# Remodelling a Nanobody Interface on a Reductase-Activating Protein

The target is the anaerobic ribonucleoside-triphosphate reductase-activating protein from Bacillaceae, possibly shown here as a single domain. The binder is a nanobody of 120 residues. Numbering runs sequentially along each chain as shown.

Target sequence: MMEIARVLSIYHDSVVDGEGLRTVIFFAGCPHYCKGCHNPRSWNIRNGREMDVQQIVKEAWNPLTDITLSGGDPFFQAEAAASVARQLKELGKNIWAYTGWTIEELRENKDPHQLELLKYVDVLVDGPFILAERDLTLSFRGSRNQRIIEMGNE

Starting nanobody sequence: QVQLQESGGGLVQPGGSLRLSCAASGSLSRFVSMGWYRQDPGKGRELVALILSTGLTNYAGSVKGRFTISRDNAKNTVYLEMSSLKPEDTAVYYCNARKRLTPKRFEDFWGQGTQVTVSS

Predicted structure:
């Protein structure tokens, strides 16, 4: 039985959404409402089109790229995002994920789907965008509070 | 212990067809994916086709539309149907099976390879 997610877009050949050449899956839905957000259209999950997980994996396949989970917040749709991530790992992909939660918050929430998604993520960029912390010199982050976390084999 | 045995390689004229087989020593249900890779003389090994345990298939761009991967769980065998073969398809073809150890770690098993030669 296939899970369903709301997806804004799947963008190939990005060089700005993580290390290396990446295919970016922009999930719809974000509960954070960050001031100065670069993509406020992503807040409303209904702005995404409905896709089953197999369709997402098929459309995200690119022999030249690795994967970034982004958009709104992929942890907002964690069950479907974990299923996508699991299958992309089976295809040999390195996975980056962006989230407005901190890793501490994700672990304290104890949401089993968010914890499952974390298992498949190689690099987590965590933390909300904070306009007062904005720094245009940062790679792969918008504000100084955000962290790039290598998620090891935990 | 996992053993993979490829068969079906050989010499074929351009435009011809071949079917490669990879028989596993036991149930395919142990693996999250199986696939075919090929290696040209003097080059690295490249992915040709993969099939996941969910049935999802993926192909290298150079073979899409010409090659088809499939599996038969009752026979513990994975197939590569190759059609419209070109001289560029000449390589040693290796069967791969991948077993999940952890969410991010896998163990790969390889066959010994079978030669495919496409020559006018």
């Amino acid at each position: 039985m296939m899970e369903i997610a709301r997806v804004l877009s799947i963008y190939h050949d990005s060089v700005v959404d993580g290390e290396g050449l990446r295919t970016v899956i922009f999930f719809a839905g974000c509960p954070h409402y960050c001031k100065g957000c670069h993509n406020p259209r992503s807040w409303n999950i209904r702005n995404g089109r409905e896709m089953d997980v197999q369709q997402i994996v098929k459309e995200a396949w690119n022999p030249l790229t690795d994967i970034t989970l982004s958009g709104g917040d992929p942890f907002f749709q964690a069950e479907a995002a974990a299923s996508v991530a699991r299958q992309l790992k089976e295809l040999g992909k390195n996975i980056w994920a962006y989230t407005g939660w901190t890793i501490e918050e994700l672990r304290e929430n104890k949401d089993p789907h968010q914890l499952e998604l974390l298992k498949y993520v190689d690099v987590l960029v965590d933390g909300p965008f904070i306009l007062a912390e904005r720094d245009l010199t940062l790679s792969f982050r918008g504000s100084r509070n955000q962290r790039i976390i290598e998620m090891g084999n935990e | 212990q996992v053993q993979l045995q490829e068969s079906g390689g050989g010499l074929v004229q351009p435009g011809g067809s071949l079917r490669l087989s990879c028989a596993a020593s036991g149930s395919l249900s142990r693996f999250v994916s199986m696939g075919w890779y090929r290696q040209d003389p003097g080059k690295g090994r490249e992915l040709v086709a993969l099939i996941l345990s969910t049935g999802l298939t993926n192909y290298a761009g150079s073979v899409k539309g010409r090659f088809t991967i499939s599996r038969d769980n009752a026979k513990n065998t994975v197939y590569l149907e190759m059609s419209s073969l070109k001289p560029e398809d000449t390589a040693v073809y290796y069967c791969n099976a991948r077993k999940r150890l952890t969410p991010k770690r896998f163990e790969d098993f390889w066959g010994q390879g079978t030669q495919v030669t496409v020559s006018s």

These structures and outcomes are computed: a prediction model's view of the interface, not a laboratory assay, decides every label.

The site combines three helical stretches of the target, around Gln54 to Lys58, Arg86 to Leu91 and Leu118 to Tyr120, with loops that include Trp61, Asp122 and Met151 to Glu154. It offers greasy patches at Trp61 and Leu91, charges at Lys89 and Glu90, and exposed backbone near Val121 and Gly152. In the starting nanobody, CDR2 covers the first helix, Trp61 and part of the second helix. CDR3 reaches across Glu90 to the third helix and the loops, and its Arg100 forms a salt bridge with target Glu90.

## K104R

Lys104 lies in CDR3. Its side chain rests against target Lys89, Lys119, Tyr120 and Asp122 and hydrogen-bonds to the backbone of Val121 and Gly152. The edit keeps the positive charge but brings a larger head group.

From what the model says, K104R likely diminishes binding, so the parent sequence stays as it was. The model cannot place the mutant reliably, which leaves no new contacts to read. Arginine's extra bulk may not fit this setting, though that is only an inference.

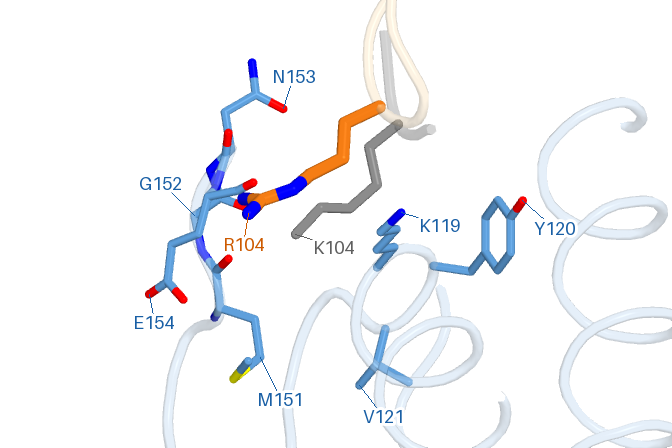
Close-up of K104R laid onto the parent pose, with the old side chain gray, the new one orange and target residues including Lys119, Val121 and Gly152 blue. Each close-up shows one of several predicted models, with close polar atoms joined by dashes; a bond that most other predictions lack is treated as absent in the text.

## L52R

Leu52, in CDR2, sits against target Glu90 and Leu91. The edit replaces a compact, greasy side chain with a long, charged one.

Predicted affinity after L52R stands below that of the parent sequence, which is retained. Again the mutant has no dependable modelled position. Arginine could in principle pair with Glu90, but burying its charge beside Leu91 is probably costly.

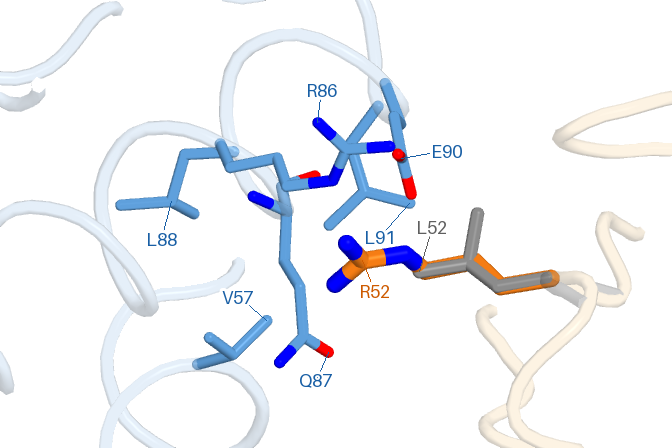
Close-up of L52R laid onto the parent pose, with target residues including Gln87, Glu90 and Leu91.

## T54N/N58V/K104R

Three edits arrive together. In CDR2, Thr54 makes only marginal contact with target Gln54 and Gln87, while Asn58 lies against Trp61. In CDR3, Lys104 has the contacts described above.

Against the target, the triple mutant is predicted to perform far better than the parent sequence, and it becomes the new parent. Asn54 now hydrogen-bonds to Gln87, and Val58 contacts both Trp61 and Leu91. Arg104 adds Met151 to its packing partners, and its side chain hydrogen-bonds to the backbone of Leu118, Lys119, Val121, Met151 and Gly152. Nearby, Leu52 gains contact with Gln87 and Leu56 with Lys58, while Arg100 gives up a hydrogen bond to the backbone of Arg86 along with an unfavorable closeness to that residue's like charge.

A greasy valine plausibly suits the Trp61 and Leu91 patch better than a polar asparagine. Still, the gain belongs to the set: K104R alone is predicted to be worse, and the two CDR2 edits are not tested separately.

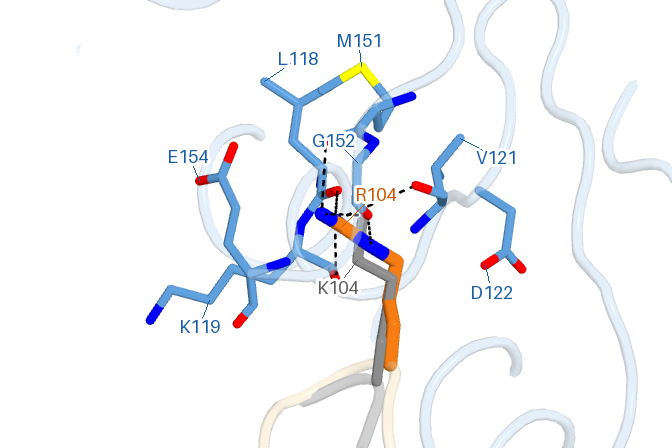
Close-up of K104R within the triple mutant, with target residues including Lys119, Val121, Asp122, Met151 and Gly152.

## E107R

Glu107 sits near the end of CDR3 and has no steady contact with the target. The edit reverses its charge.

Following E107R, predicted binding is strongly reduced, and the parent sequence is kept. Arg107 makes no steady target contact either, so the contacts do not explain the loss.

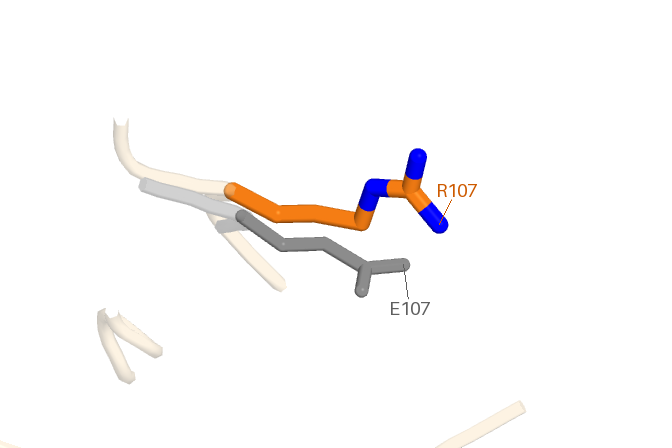
Close-up of E107R, with no target residue close enough to be drawn.

## R98G/P103L/R105N

All three positions are in CDR3. Arg98 grazes target Lys89, Glu90, Leu91 and Gly92; Pro103 rests on Lys119 and Tyr120; Arg105 lies against Asn153. The edits remove one side chain altogether, swap a rigid proline for leucine and exchange a charged residue for a shorter neutral one.

In the presence of R98G/P103L/R105N, binding appears diminished in the prediction, and none of the three is carried forward. The nanobody settles in a different pose. Leu103 now meets target Tyr11, His12 and Asp13, with a backbone-to-backbone hydrogen bond to His12, while Gly98 and Asn105 have no steady partners. Losing two positive side chains may weaken the hold on the original site, but the trial cannot say which edit matters most.

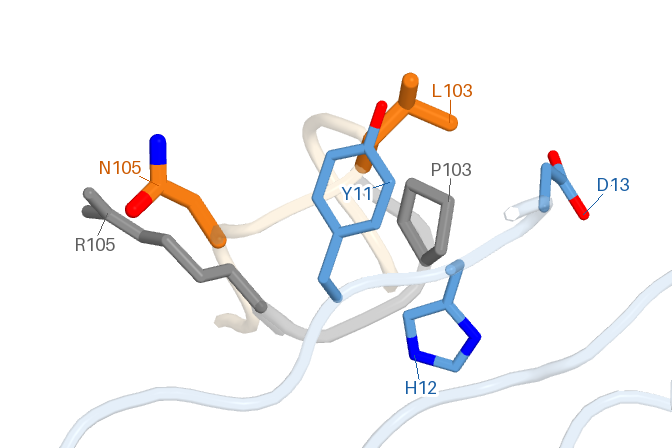
Close-up of P103L and R105N with the old binder laid onto the new pose, showing target Tyr11, His12 and Asp13.

## R104S

Arg104, introduced with the triple mutant, spans target Lys89, Lys119, Tyr120, Asp122 and Met151 and hydrogen-bonds to several backbone groups. Serine is short and uncharged.

From what the model says, R104S likely diminishes binding, and by a wide margin; the parent sequence keeps its arginine. The pose moves elsewhere on the target, where Ser104 lies against Phe26, hydrogen-bonds to Asn39 and makes a hydrogen bond to Ser9 through its own backbone. Serine is probably too short to replace arginine's many contacts at the original site.

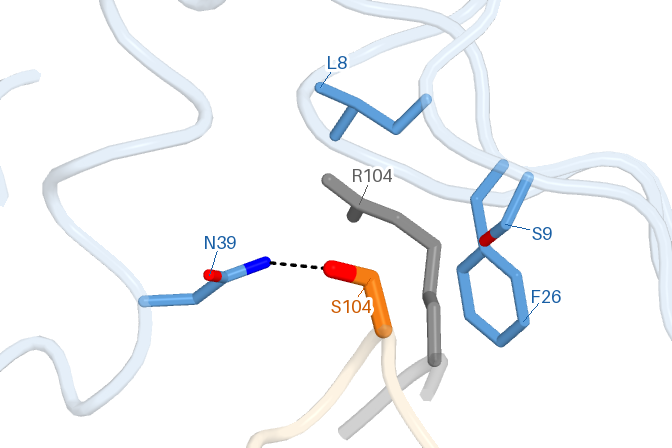
Close-up of R104S with the old binder laid onto the new pose, showing target Ser9, Phe26 and Asn39.

## S33A

Ser33, in CDR1, is at the fringe of the interface, only just within reach of target Glu90. The edit removes its hydroxyl group.

Predicted affinity after S33A stands above that of the parent sequence, and alanine is carried forward. Ala33 has the same marginal contact with Glu90, so the contacts do not account for the improvement.

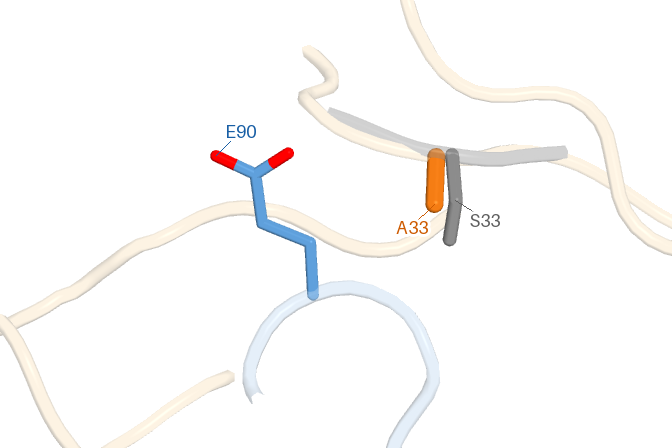
Close-up of S33A, with target Glu90.

## L50S

Leu50, in CDR2, rests on target Leu91. Serine is smaller and polar.

Against the target, the L50S mutant is predicted to perform about on a par with the parent sequence, which remains unchanged. Ser50 keeps only a slight touch on Leu91. Leu50's contact is probably a minor one, with neighboring residues covering the same patch.

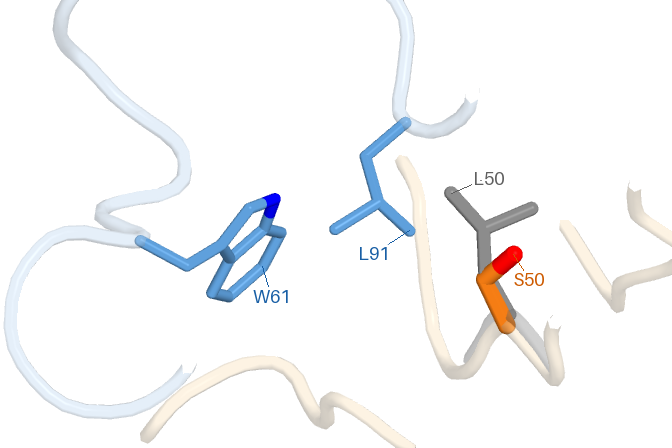
Close-up of L50S, with target Trp61 and Leu91.

## Y59F

Tyr59, also in CDR2, has a fleeting contact with target Trp61. The edit removes the ring's hydroxyl and keeps the ring.

Following Y59F, predicted binding is essentially unaltered, and tyrosine stays in the parent sequence. Phe59 has the same faint contact with Trp61, which suggests that the hydroxyl does little here.

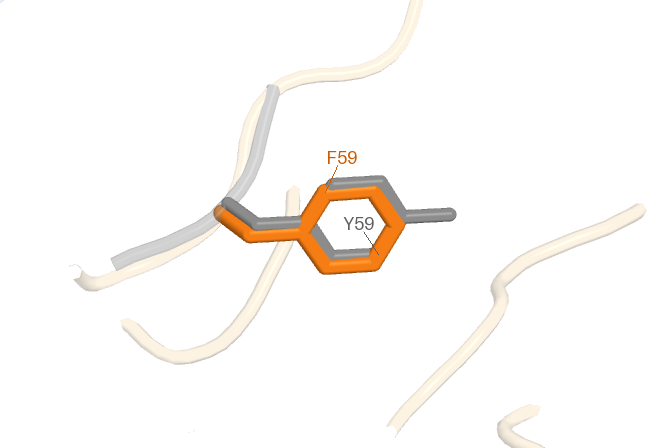
Close-up of Y59F, with no target residue close enough to be drawn.

## V32D/L52Y/F106V

This mutant changes three greasy contacts. Val32 in CDR1 sits against target Glu90, Leu52 in CDR2 against Gln87, Glu90 and Leu91, and Phe106 in CDR3 against Lys89 and Glu90. The edits bring in a negative charge, a large aromatic ring and a smaller aliphatic side chain.

In the presence of V32D/L52Y/F106V, binding appears greatly diminished in the prediction, and the parent sequence stands. The model offers no trustworthy placement for the new side chains. Asp32 would bring a negative charge towards Glu90, a likely source of repulsion, but the three effects cannot be separated.

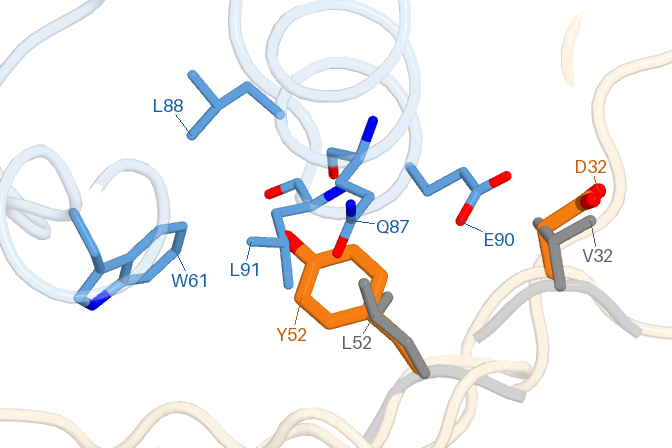
Close-up of V32D and L52Y laid onto the parent pose, with target residues including Gln87, Glu90 and Leu91.

## F106W

Phe106 lies against target Lys89 and Glu90. Tryptophan is also aromatic, but larger.

From what the model says, F106W likely diminishes binding severely, so phenylalanine is retained. No reliable position emerges for Trp106. Since aromaticity is preserved, the extra size is the likelier problem.

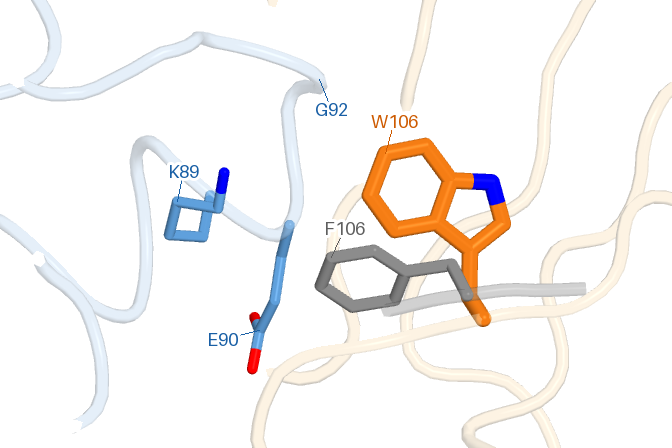
Close-up of F106W laid onto the parent pose, with target Lys89, Glu90 and Gly92.

## L52F

Leu52 touches target Gln87, Glu90 and Leu91. Phenylalanine stays greasy but swaps a compact side chain for a bulkier ring.

Predicted affinity after L52F stands far below that of the parent sequence, which keeps its leucine. The modelled placement of Phe52 is too uncertain to interpret. The space here is probably too tight for a ring.

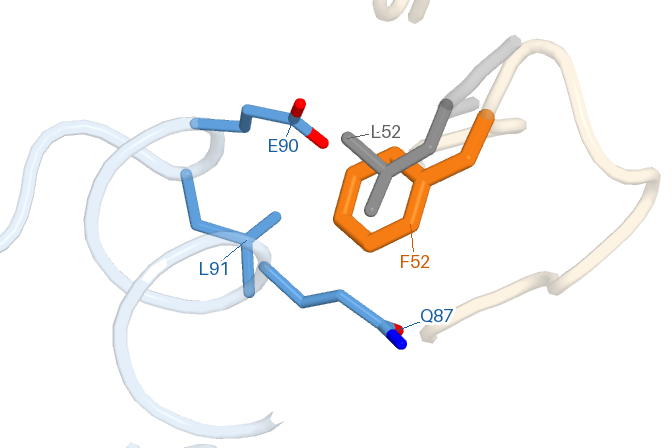
Close-up of L52F, with target Gln87, Glu90 and Leu91.

## T57L

Thr57, in CDR2, makes a hydrogen bond to target Lys58 through its backbone, not its side chain. The edit puts a larger, greasy side chain on that backbone.

Against the target, the T57L mutant is predicted to perform worse than the parent sequence, and threonine stays. Leu57 loses the hydrogen bond and retains only a glancing contact with Lys58. The bulkier side chain may disturb how the backbone sits.

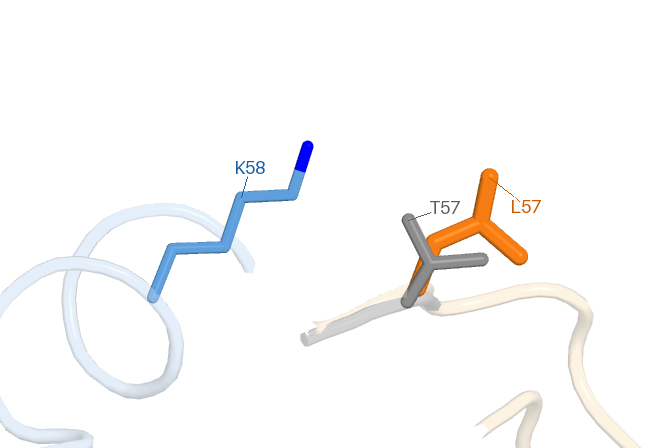
Close-up of T57L, with target Lys58.

## L52I/N54D/V58T

Three CDR2 positions change. Leu52 contacts target Gln87, Glu90 and Leu91; Asn54 hydrogen-bonds to Gln87; Val58 lies against Trp61 and Leu91. The edits alter leucine's branching, give position 54 a negative charge and make position 58 more polar.

Following L52I/N54D/V58T, predicted binding is sharply reduced, and all three edits are set aside. Ile52 and Thr58 keep their predecessors' partners, while Asp54 exchanges the Gln87 hydrogen bond for a salt bridge with Arg86. In CDR3, Arg104 loses its packing against Lys119. Threonine's polarity may suit the Trp61 and Leu91 patch less well, but no single edit can be blamed.

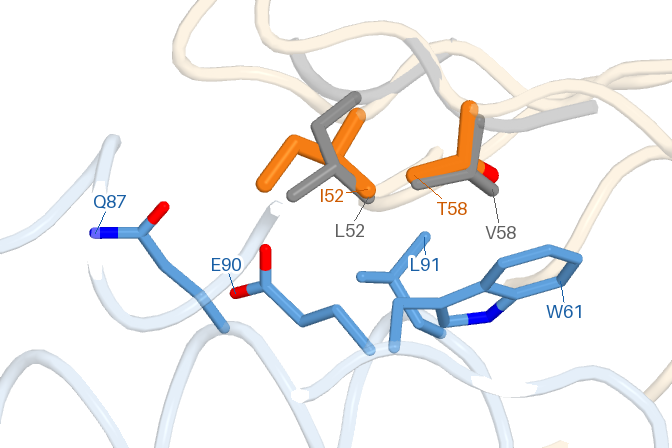
Close-up of L52I and V58T, with target Trp61, Gln87, Glu90 and Leu91.

## L50W

Leu50 rests on target Leu91. Tryptophan is much larger and aromatic.

In the presence of L50W, binding appears diminished in the prediction, and leucine remains. Trp50 still lies against Leu91, and Arg104 gains a salt bridge with Asp122, yet neither offsets the loss. The added bulk may strain a spot that needs little filling.

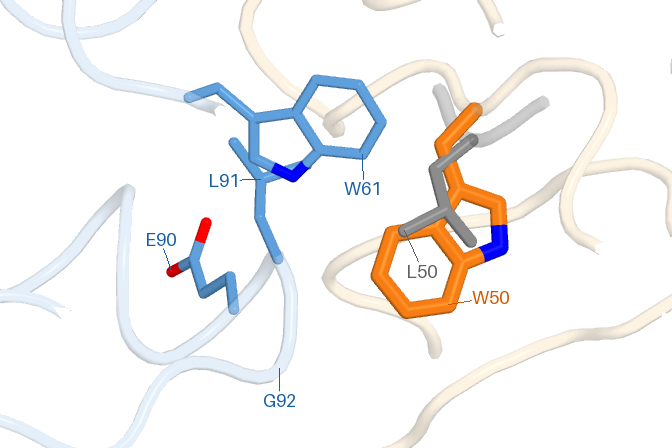
Close-up of L50W, with target Trp61, Glu90, Leu91 and Gly92.

## The final sequence

The best design carries S33A, T54N, N58V and K104R, and is predicted to bind far better than the starting nanobody.

Final nanobody sequence: QVQLQESGGGLVQPGGSLRLSCAASGSLSRFVAMGWYRQDPGKGRELVALILSNGLTVYAGSVKGRFTISRDNAKNTVYLEMSSLKPEDTAVYYCNARKRLTPRRFEDFWGQGTQVTVSS

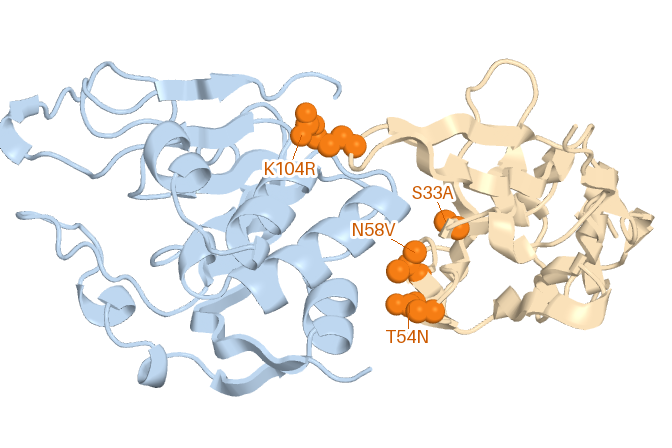
The whole final complex, with the target pale blue, the binder pale orange and the side chains that differ from the start shown as orange spheres.

## What this target wants from a binder

The predictions favor a compact, greasy CDR2 against target Trp61, Leu91 and the neighboring helices. Leucine is the best choice seen at position 52: arginine and phenylalanine each fare worse alone, while tyrosine and isoleucine appear only in losing combinations. Valine at 58 and asparagine at 54 belong to the successful set, though their separate shares are unknown. Position 57 favors threonine over leucine, with its backbone bonded to Lys58. Position 50 tolerates serine but not the bulk of tryptophan.

In CDR3, position 104 calls for a long, positively charged side chain that can reach the backbone around Val121 and Gly152. Serine fails there, and arginine succeeds only alongside the CDR2 edits, so its surroundings matter. Phenylalanine at 106 is favored over tryptophan; valine there is tested only in company. Arg100 pairs with Glu90 throughout the successful designs, but is never varied.

The predictions advise against bulky rings at position 52, added negative charge facing Glu90 (a tentative point, from a combined mutant) and charge reversal at position 107, even though that residue has no steady contact with the target. Alanine at 33 is favored for reasons the contacts do not reveal.